# Designing a minibinder for RGA3

The target is the disease resistance protein RGA3 from Carex littledalei.

Target sequence: MGGIGKTTLAKKIFNDPRIEDEFQLKIWVCVSKEVKGVEVLKCVIREAGEEPANTNERSVLVPQVDSLVKGKKFFLILDDVWEESRAVWDGLLRAPMSRGAHGSRLLVTTRDERVANGMRATKSHRVEKLSDEDGWSLLIKQILQPKEVIA

Starting binder: MEKEFEEAAKLMAKEALKKGEIPYNIILMDPFGPIATIMFKKLKDGSIAFRVTFFDENGEIVDVKEEVVKN

All structures and binding effects here are computed, not measured, and may be mistaken.

## Round 1: Y24L

Binder loop residue Y24 touches target K6, D80, T109, T110 and R111, and hydrogen-bonds to R111. Can leucine stand in?

The replacement is predicted to be harmless, though no gain, so the starting design remains the running best. L24 meets target T7, T109, T110 and R111 without the hydrogen bond, which suggests that bond is dispensable here.

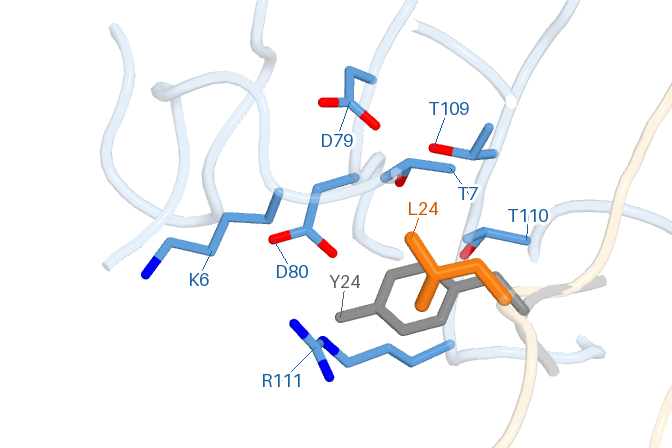
Y24L beside target K6, D80 and T109 to R111, with the old side chain gray, the new one orange and target residues blue. Throughout, dashed lines are the polar contacts of just the one model drawn; the discussion ignores those that don't recur across predictions.

## Round 2: Y24T

What if the same tyrosine, which spans target K6 to R111, shrinks to threonine?

Predicted affinity is about level, and Y24 stays. T24 reaches only target T109 and T110, so the starting design apparently does not depend on the ring.

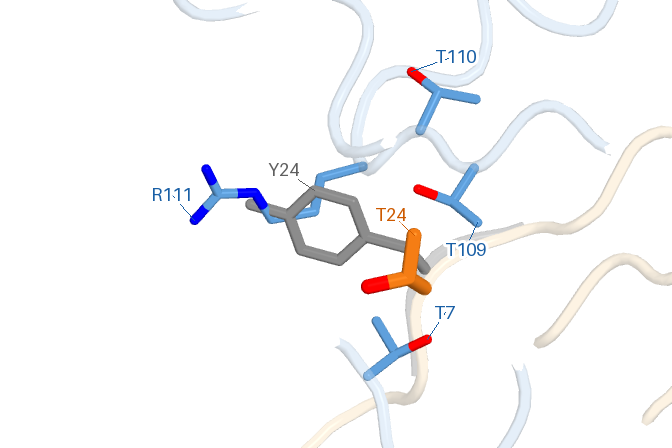
Y24T near target T109, T110 and R111.

## Round 3: F55L

Binder F55, on the third strand, only grazes target S124. How does leucine compare?

Predicted affinity is higher, and F55L enters the running best. The binder shifts: L55 rests against target R120, and binder P34 gains contact and a backbone hydrogen bond with target K123. Leucine probably fits the hydrocarbon stretch of the arginine better than the rigid ring does.

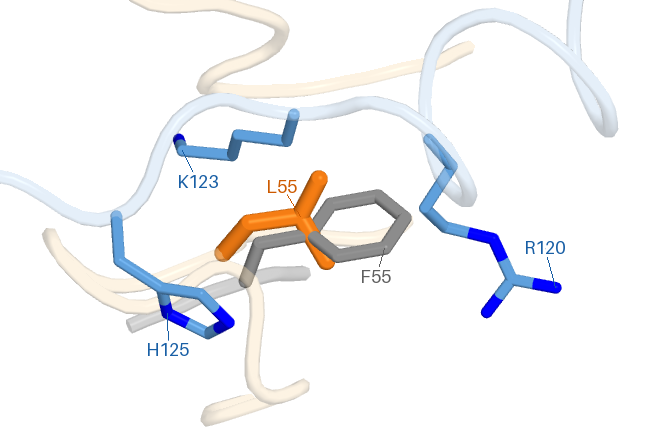
F55L with target R120, K123 and H125.

## Round 4: F5I

In the new running best, binder F5 on the first helix has no stable target contact. Does isoleucine make a difference?

This replacement is predicted to be harmless but no improvement, and it is not kept. I5 also lacks a lasting partner, which may explain the tolerance.

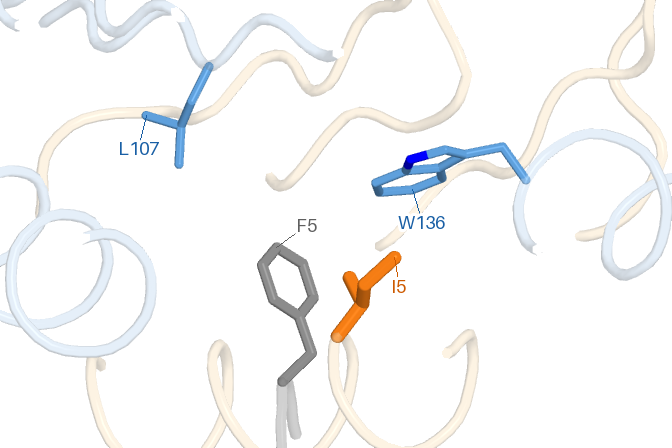
F5I near target L107 and W136.

## Round 5: L11E

Binder L11, on the same helix, now has no consistent target partner either. What does a negative charge do here?

L11E is predicted to be harmful and is dropped. E11 forms a salt bridge with target K12, but the binder moves and its I27 loses target V115. The new ion pair may come at the expense of a better overall fit.

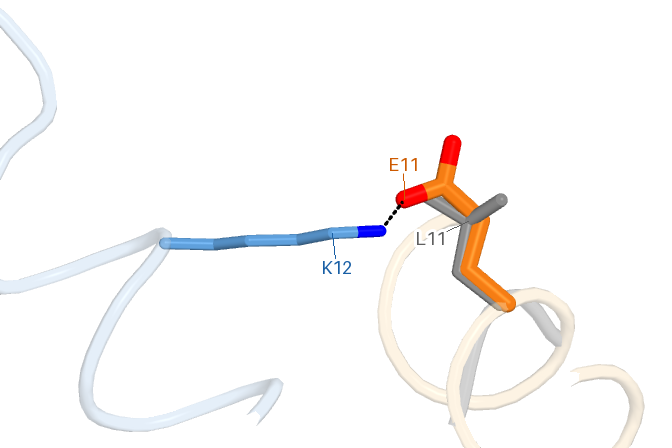
L11E beside target K12.

## Round 6: M39L

Binder M39, on the second strand, lies against target E113 and A116. Can a branched side chain do that job?

Predicted affinity falls, so M39 stays. L39 touches target R120 instead, while binder I27 loses target V115 and A116. Methionine's flexible reach probably helps seat the binder against this helix.

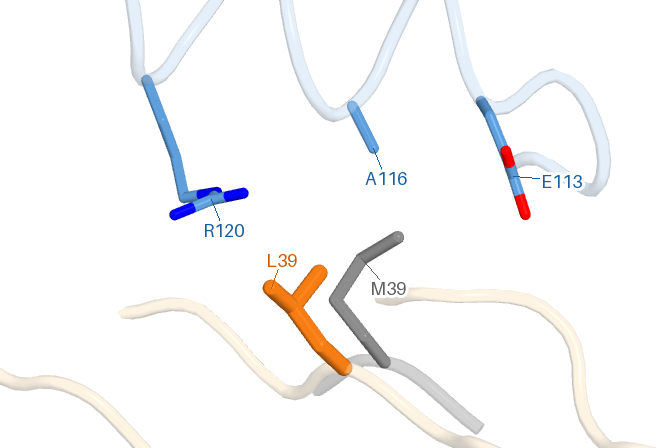
M39L with target E113, A116 and R120.

## Round 7: I26T

Binder I26, on the first strand, contacts target strand residues L107 and T109. What happens with the smaller, polar threonine?

The replacement is predicted to be harmful and is set aside. T26 keeps L107 but loses T109 as the binder repositions. Less hydrophobic bulk likely weakens the packing between the strands.

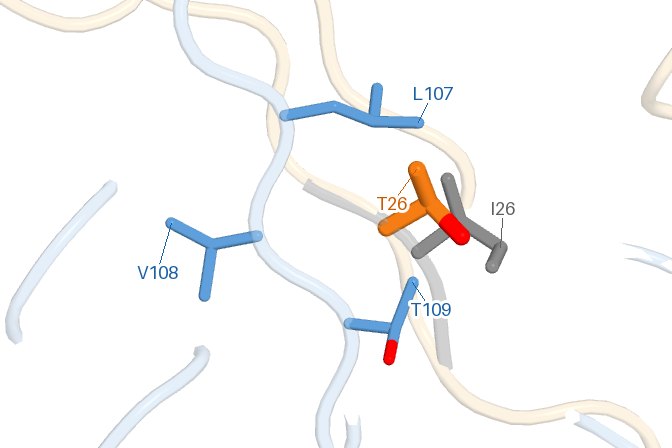
I26T opposite target L107, V108 and T109.

## Round 8: Y24K

In the running best, binder Y24 touches target D80, T109, T110 and R111, hydrogen-bonding to the last. How does lysine fare?

Predicted affinity is lower, and tyrosine remains. K24 makes salt bridges with target D79 and D80, but sits near positively charged R111 and nudges the binder. Repulsion and the cost of shedding water may outweigh the attraction.

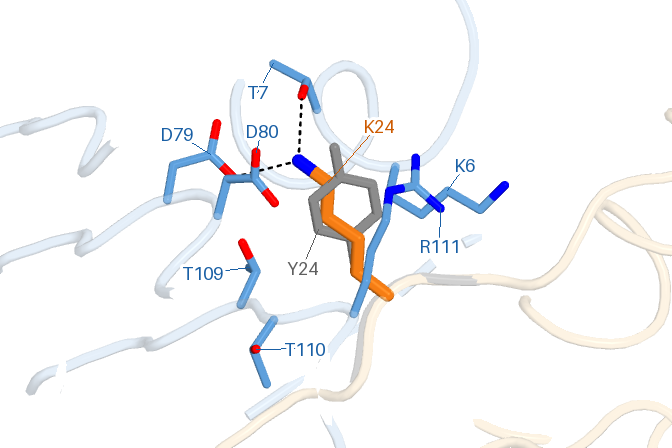
Y24K among target K6, D79, D80 and R111.

## Round 9: P31G

Binder loop residue P31 nestles against target F74, M97 and S98. What follows if it becomes glycine?

P31G is predicted to be harmful and is not retained. The binder settles differently, and G31 merely brushes M97. Proline probably supplies both a nonpolar surface and a stiff turn, neither of which glycine offers.

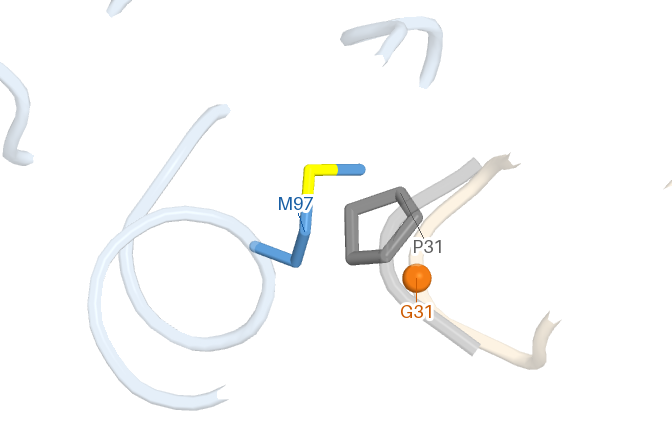
P31G near target M97.

## Round 10: L55V

Binder L55 leans on target R120. Is valine, a carbon shorter, long enough?

Predicted affinity drops, so leucine stays. V55 holds no lasting target contact, and binder P34 loses its hydrogen bond to target K123. With phenylalanine also less favorable, the position seems to need leucine's particular length and shape.

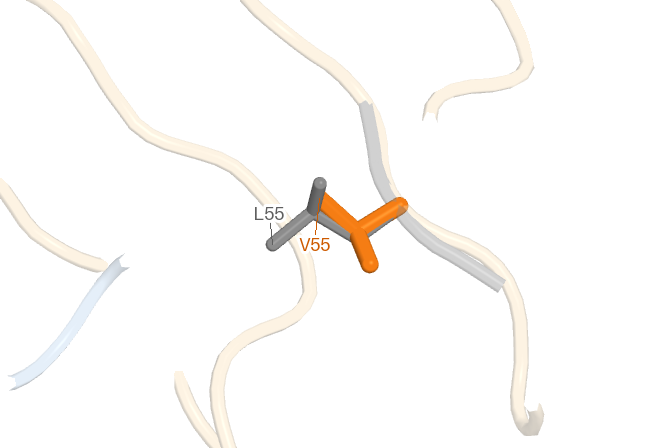
L55V, with no target residue near enough to draw.

## Round 11: E21D

Binder loop residue E21 has no regular contact with the target. Does shortening it while keeping its charge matter?

The replacement is predicted to be harmful and is discarded. D21 just skims target M1, and the binder is displaced. The contacts offer no clear explanation.

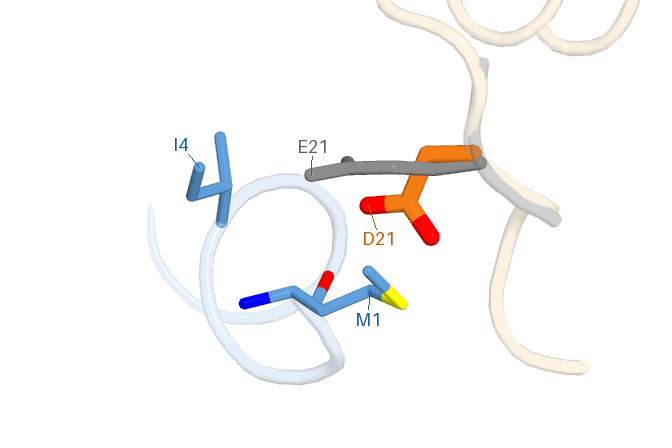
E21D near target M1 and I4.

## Round 12: L28Q

Binder L28, on the first strand, sits against target R105. What does polar glutamine do there?

Predicted affinity is lower, and L28 is retained. The binder moves, leaving Q28 only loosely touching target R105, L106 and L107. An amide is probably a poor match for this largely nonpolar stretch.

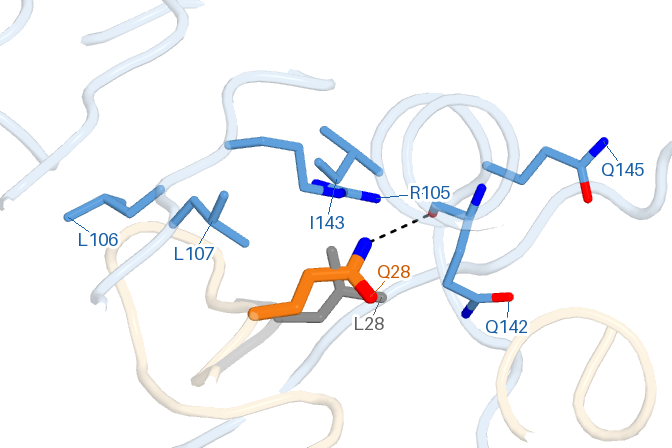
L28Q beside target R105, L106 and L107.

## Round 13: Y24N

Can asparagine take over from binder Y24 against target D80 and T109 to R111?

Y24N is predicted to be harmful, so tyrosine stays. N24 touches only target K6 and T110, and binder P34 loses target K123. Size alone seems an unlikely cause, since threonine is tolerated. The site may dislike strongly polar groups, although the leucine and threonine rounds precede F55L.

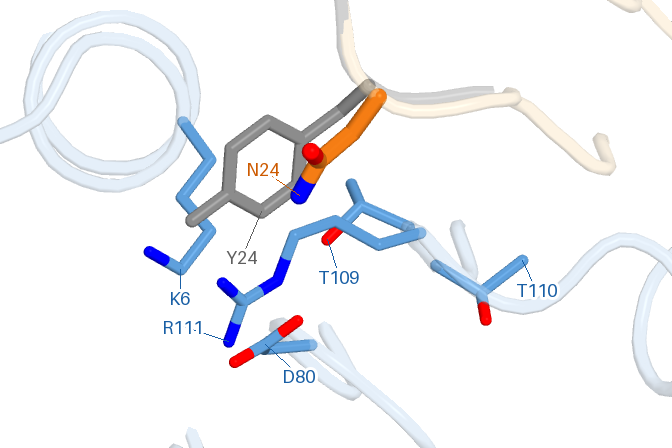
Y24N with target K6, D80, T110 and R111.

## Round 14: P34W

Binder P34, on the second strand, contacts target M119, R120 and K123, with a backbone hydrogen bond to K123. What happens with tryptophan?

Predicted affinity is far lower, and the replacement is dropped. The binder adopts a different pose, with W34 only glancing off target V115 and A116. The large ring probably cannot fit where compact proline sits.

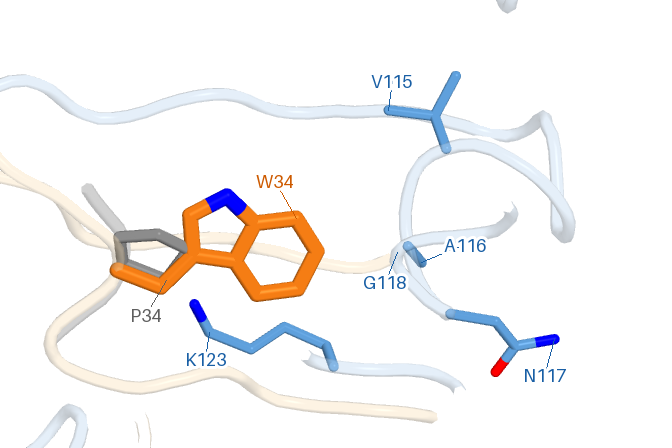
P34W near target V115, A116 and K123.

## Round 15: N25Q

Binder N25, on the first strand, touches target T110 and pairs with it through a backbone hydrogen bond. Does a longer amide change anything?

N25Q is predicted to be harmful and is left behind. Q25 preserves both interactions, though the binder shifts and its P31 loses target M97. The local contacts do not explain the decline.

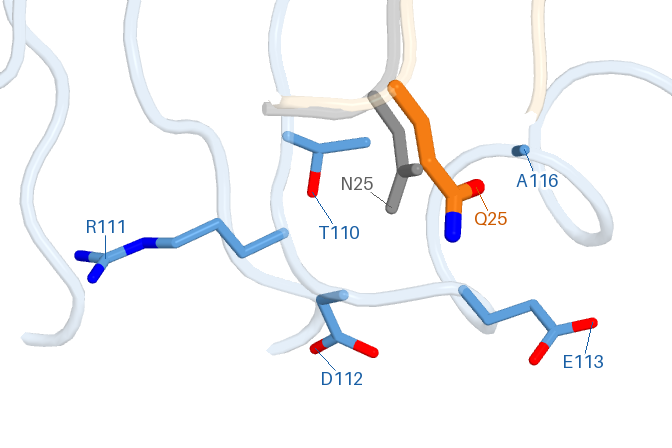
N25Q beside target T110, R111 and E113.

## Round 16: G59P

Binder loop residue G59 makes faint contact with target K123. How does rigid proline compare?

Predicted affinity goes down, so glycine stays. P59 is just as marginal against K123, while binder P34 loses target R120. The loop may need backbone angles that proline cannot adopt.

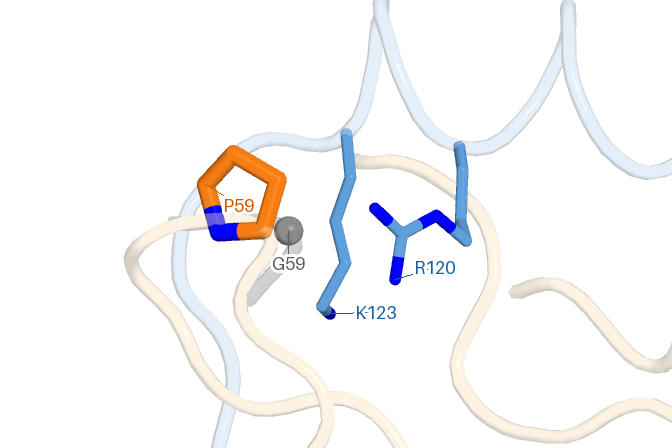
G59P near target R120 and K123.

## Round 17: I27V

Binder I27 hydrogen-bonds backbone to backbone with target V108 and presses against V108, V115 and A116. What is the effect of removing a methyl group?

The replacement is predicted to be harmful and is not kept. V27 retains the hydrogen bond and touches target A116 and M119, but no longer packs with V108 or V115. Isoleucine likely fills this hydrophobic patch more completely.

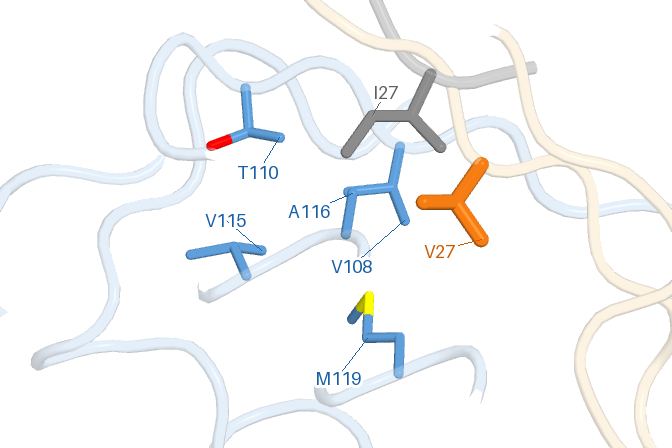
I27V among target V108, V115, A116 and M119.

## Round 18: E21K

Binder E21 has no persistent target partner. What does reversing its charge do?

E21K is predicted to be harmless, with no gain, and the running best is unchanged. K21 also finds no stable contact, so the loss predicted for aspartate is unlikely to be a simple matter of charge.

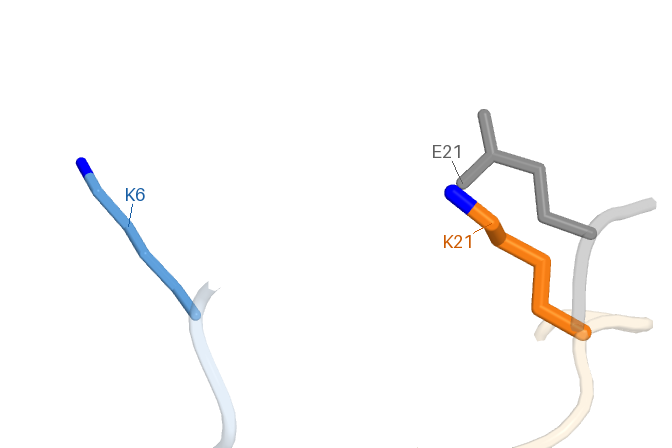
E21K near target K6.

## Round 19: T37I

Binder T37, on the second strand, has no lasting hold on the target. How does the larger, nonpolar isoleucine fare?

T37I is predicted to be helpful and joins the running best. I37 reaches target A116 and R120, and binder I61 now meets R120 too. Isoleucine suits a strand and probably extends the nonpolar surface around the arginine's stem.

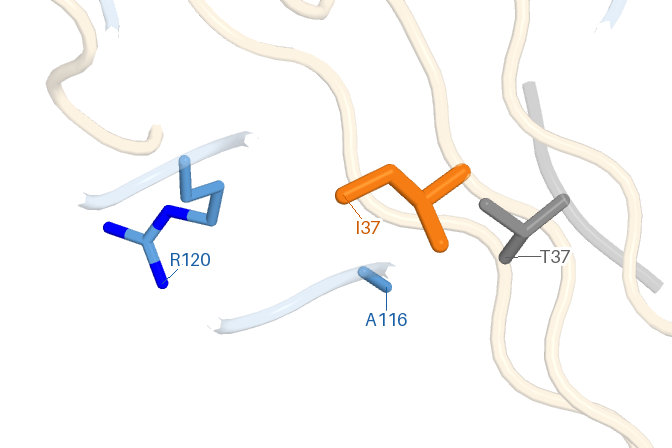
T37I with target A116 and R120.

## The resulting design

The overall best carries F55L and T37I. Its predicted affinity is far higher than that of the starting binder, and its interface is modelled with confidence.

Final binder: MEKEFEEAAKLMAKEALKKGEIPYNIILMDPFGPIAIIMFKKLKDGSIAFRVTFLDENGEIVDVKEEVVKN

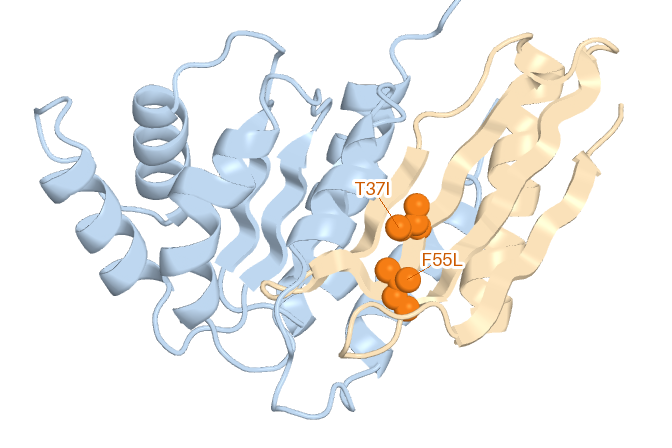
The whole final complex, with the target pale blue, the binder pale orange and the side chains that differ from the start as orange spheres.

## What this target wants from a binder

The predictions favor pairing with the target's strand: binder N25, I27 and M29 make backbone hydrogen bonds to target T110, V108 and L106. Along this strand, they prefer asparagine to glutamine at 25 and full-sized hydrophobic side chains at I26, I27 and L28.

They also favor nonpolar packing against the target helix around A116 and R120. Both improvements land here, with branched side chains at binder positions 37 and 55. Compact P34 and flexible M39 complete this surface, while binder P31 covers target F74, M97 and S98, and G59 likely keeps its loop pliable.

The binder's first helix lies against target W136 to L144 in the final model, but its contacts vary between designs, making it a less certain anchor. Binder position 24 accepts tyrosine, leucine or threonine, at least in the starting design.

The predictions argue most strongly against tryptophan at binder position 34. They also discourage trimming well-packed side chains or making them polar, and placing lysine or asparagine at 24 or aspartate at 21. New salt bridges are no guarantee: at binder positions 11 and 24, they come with lower predicted affinity.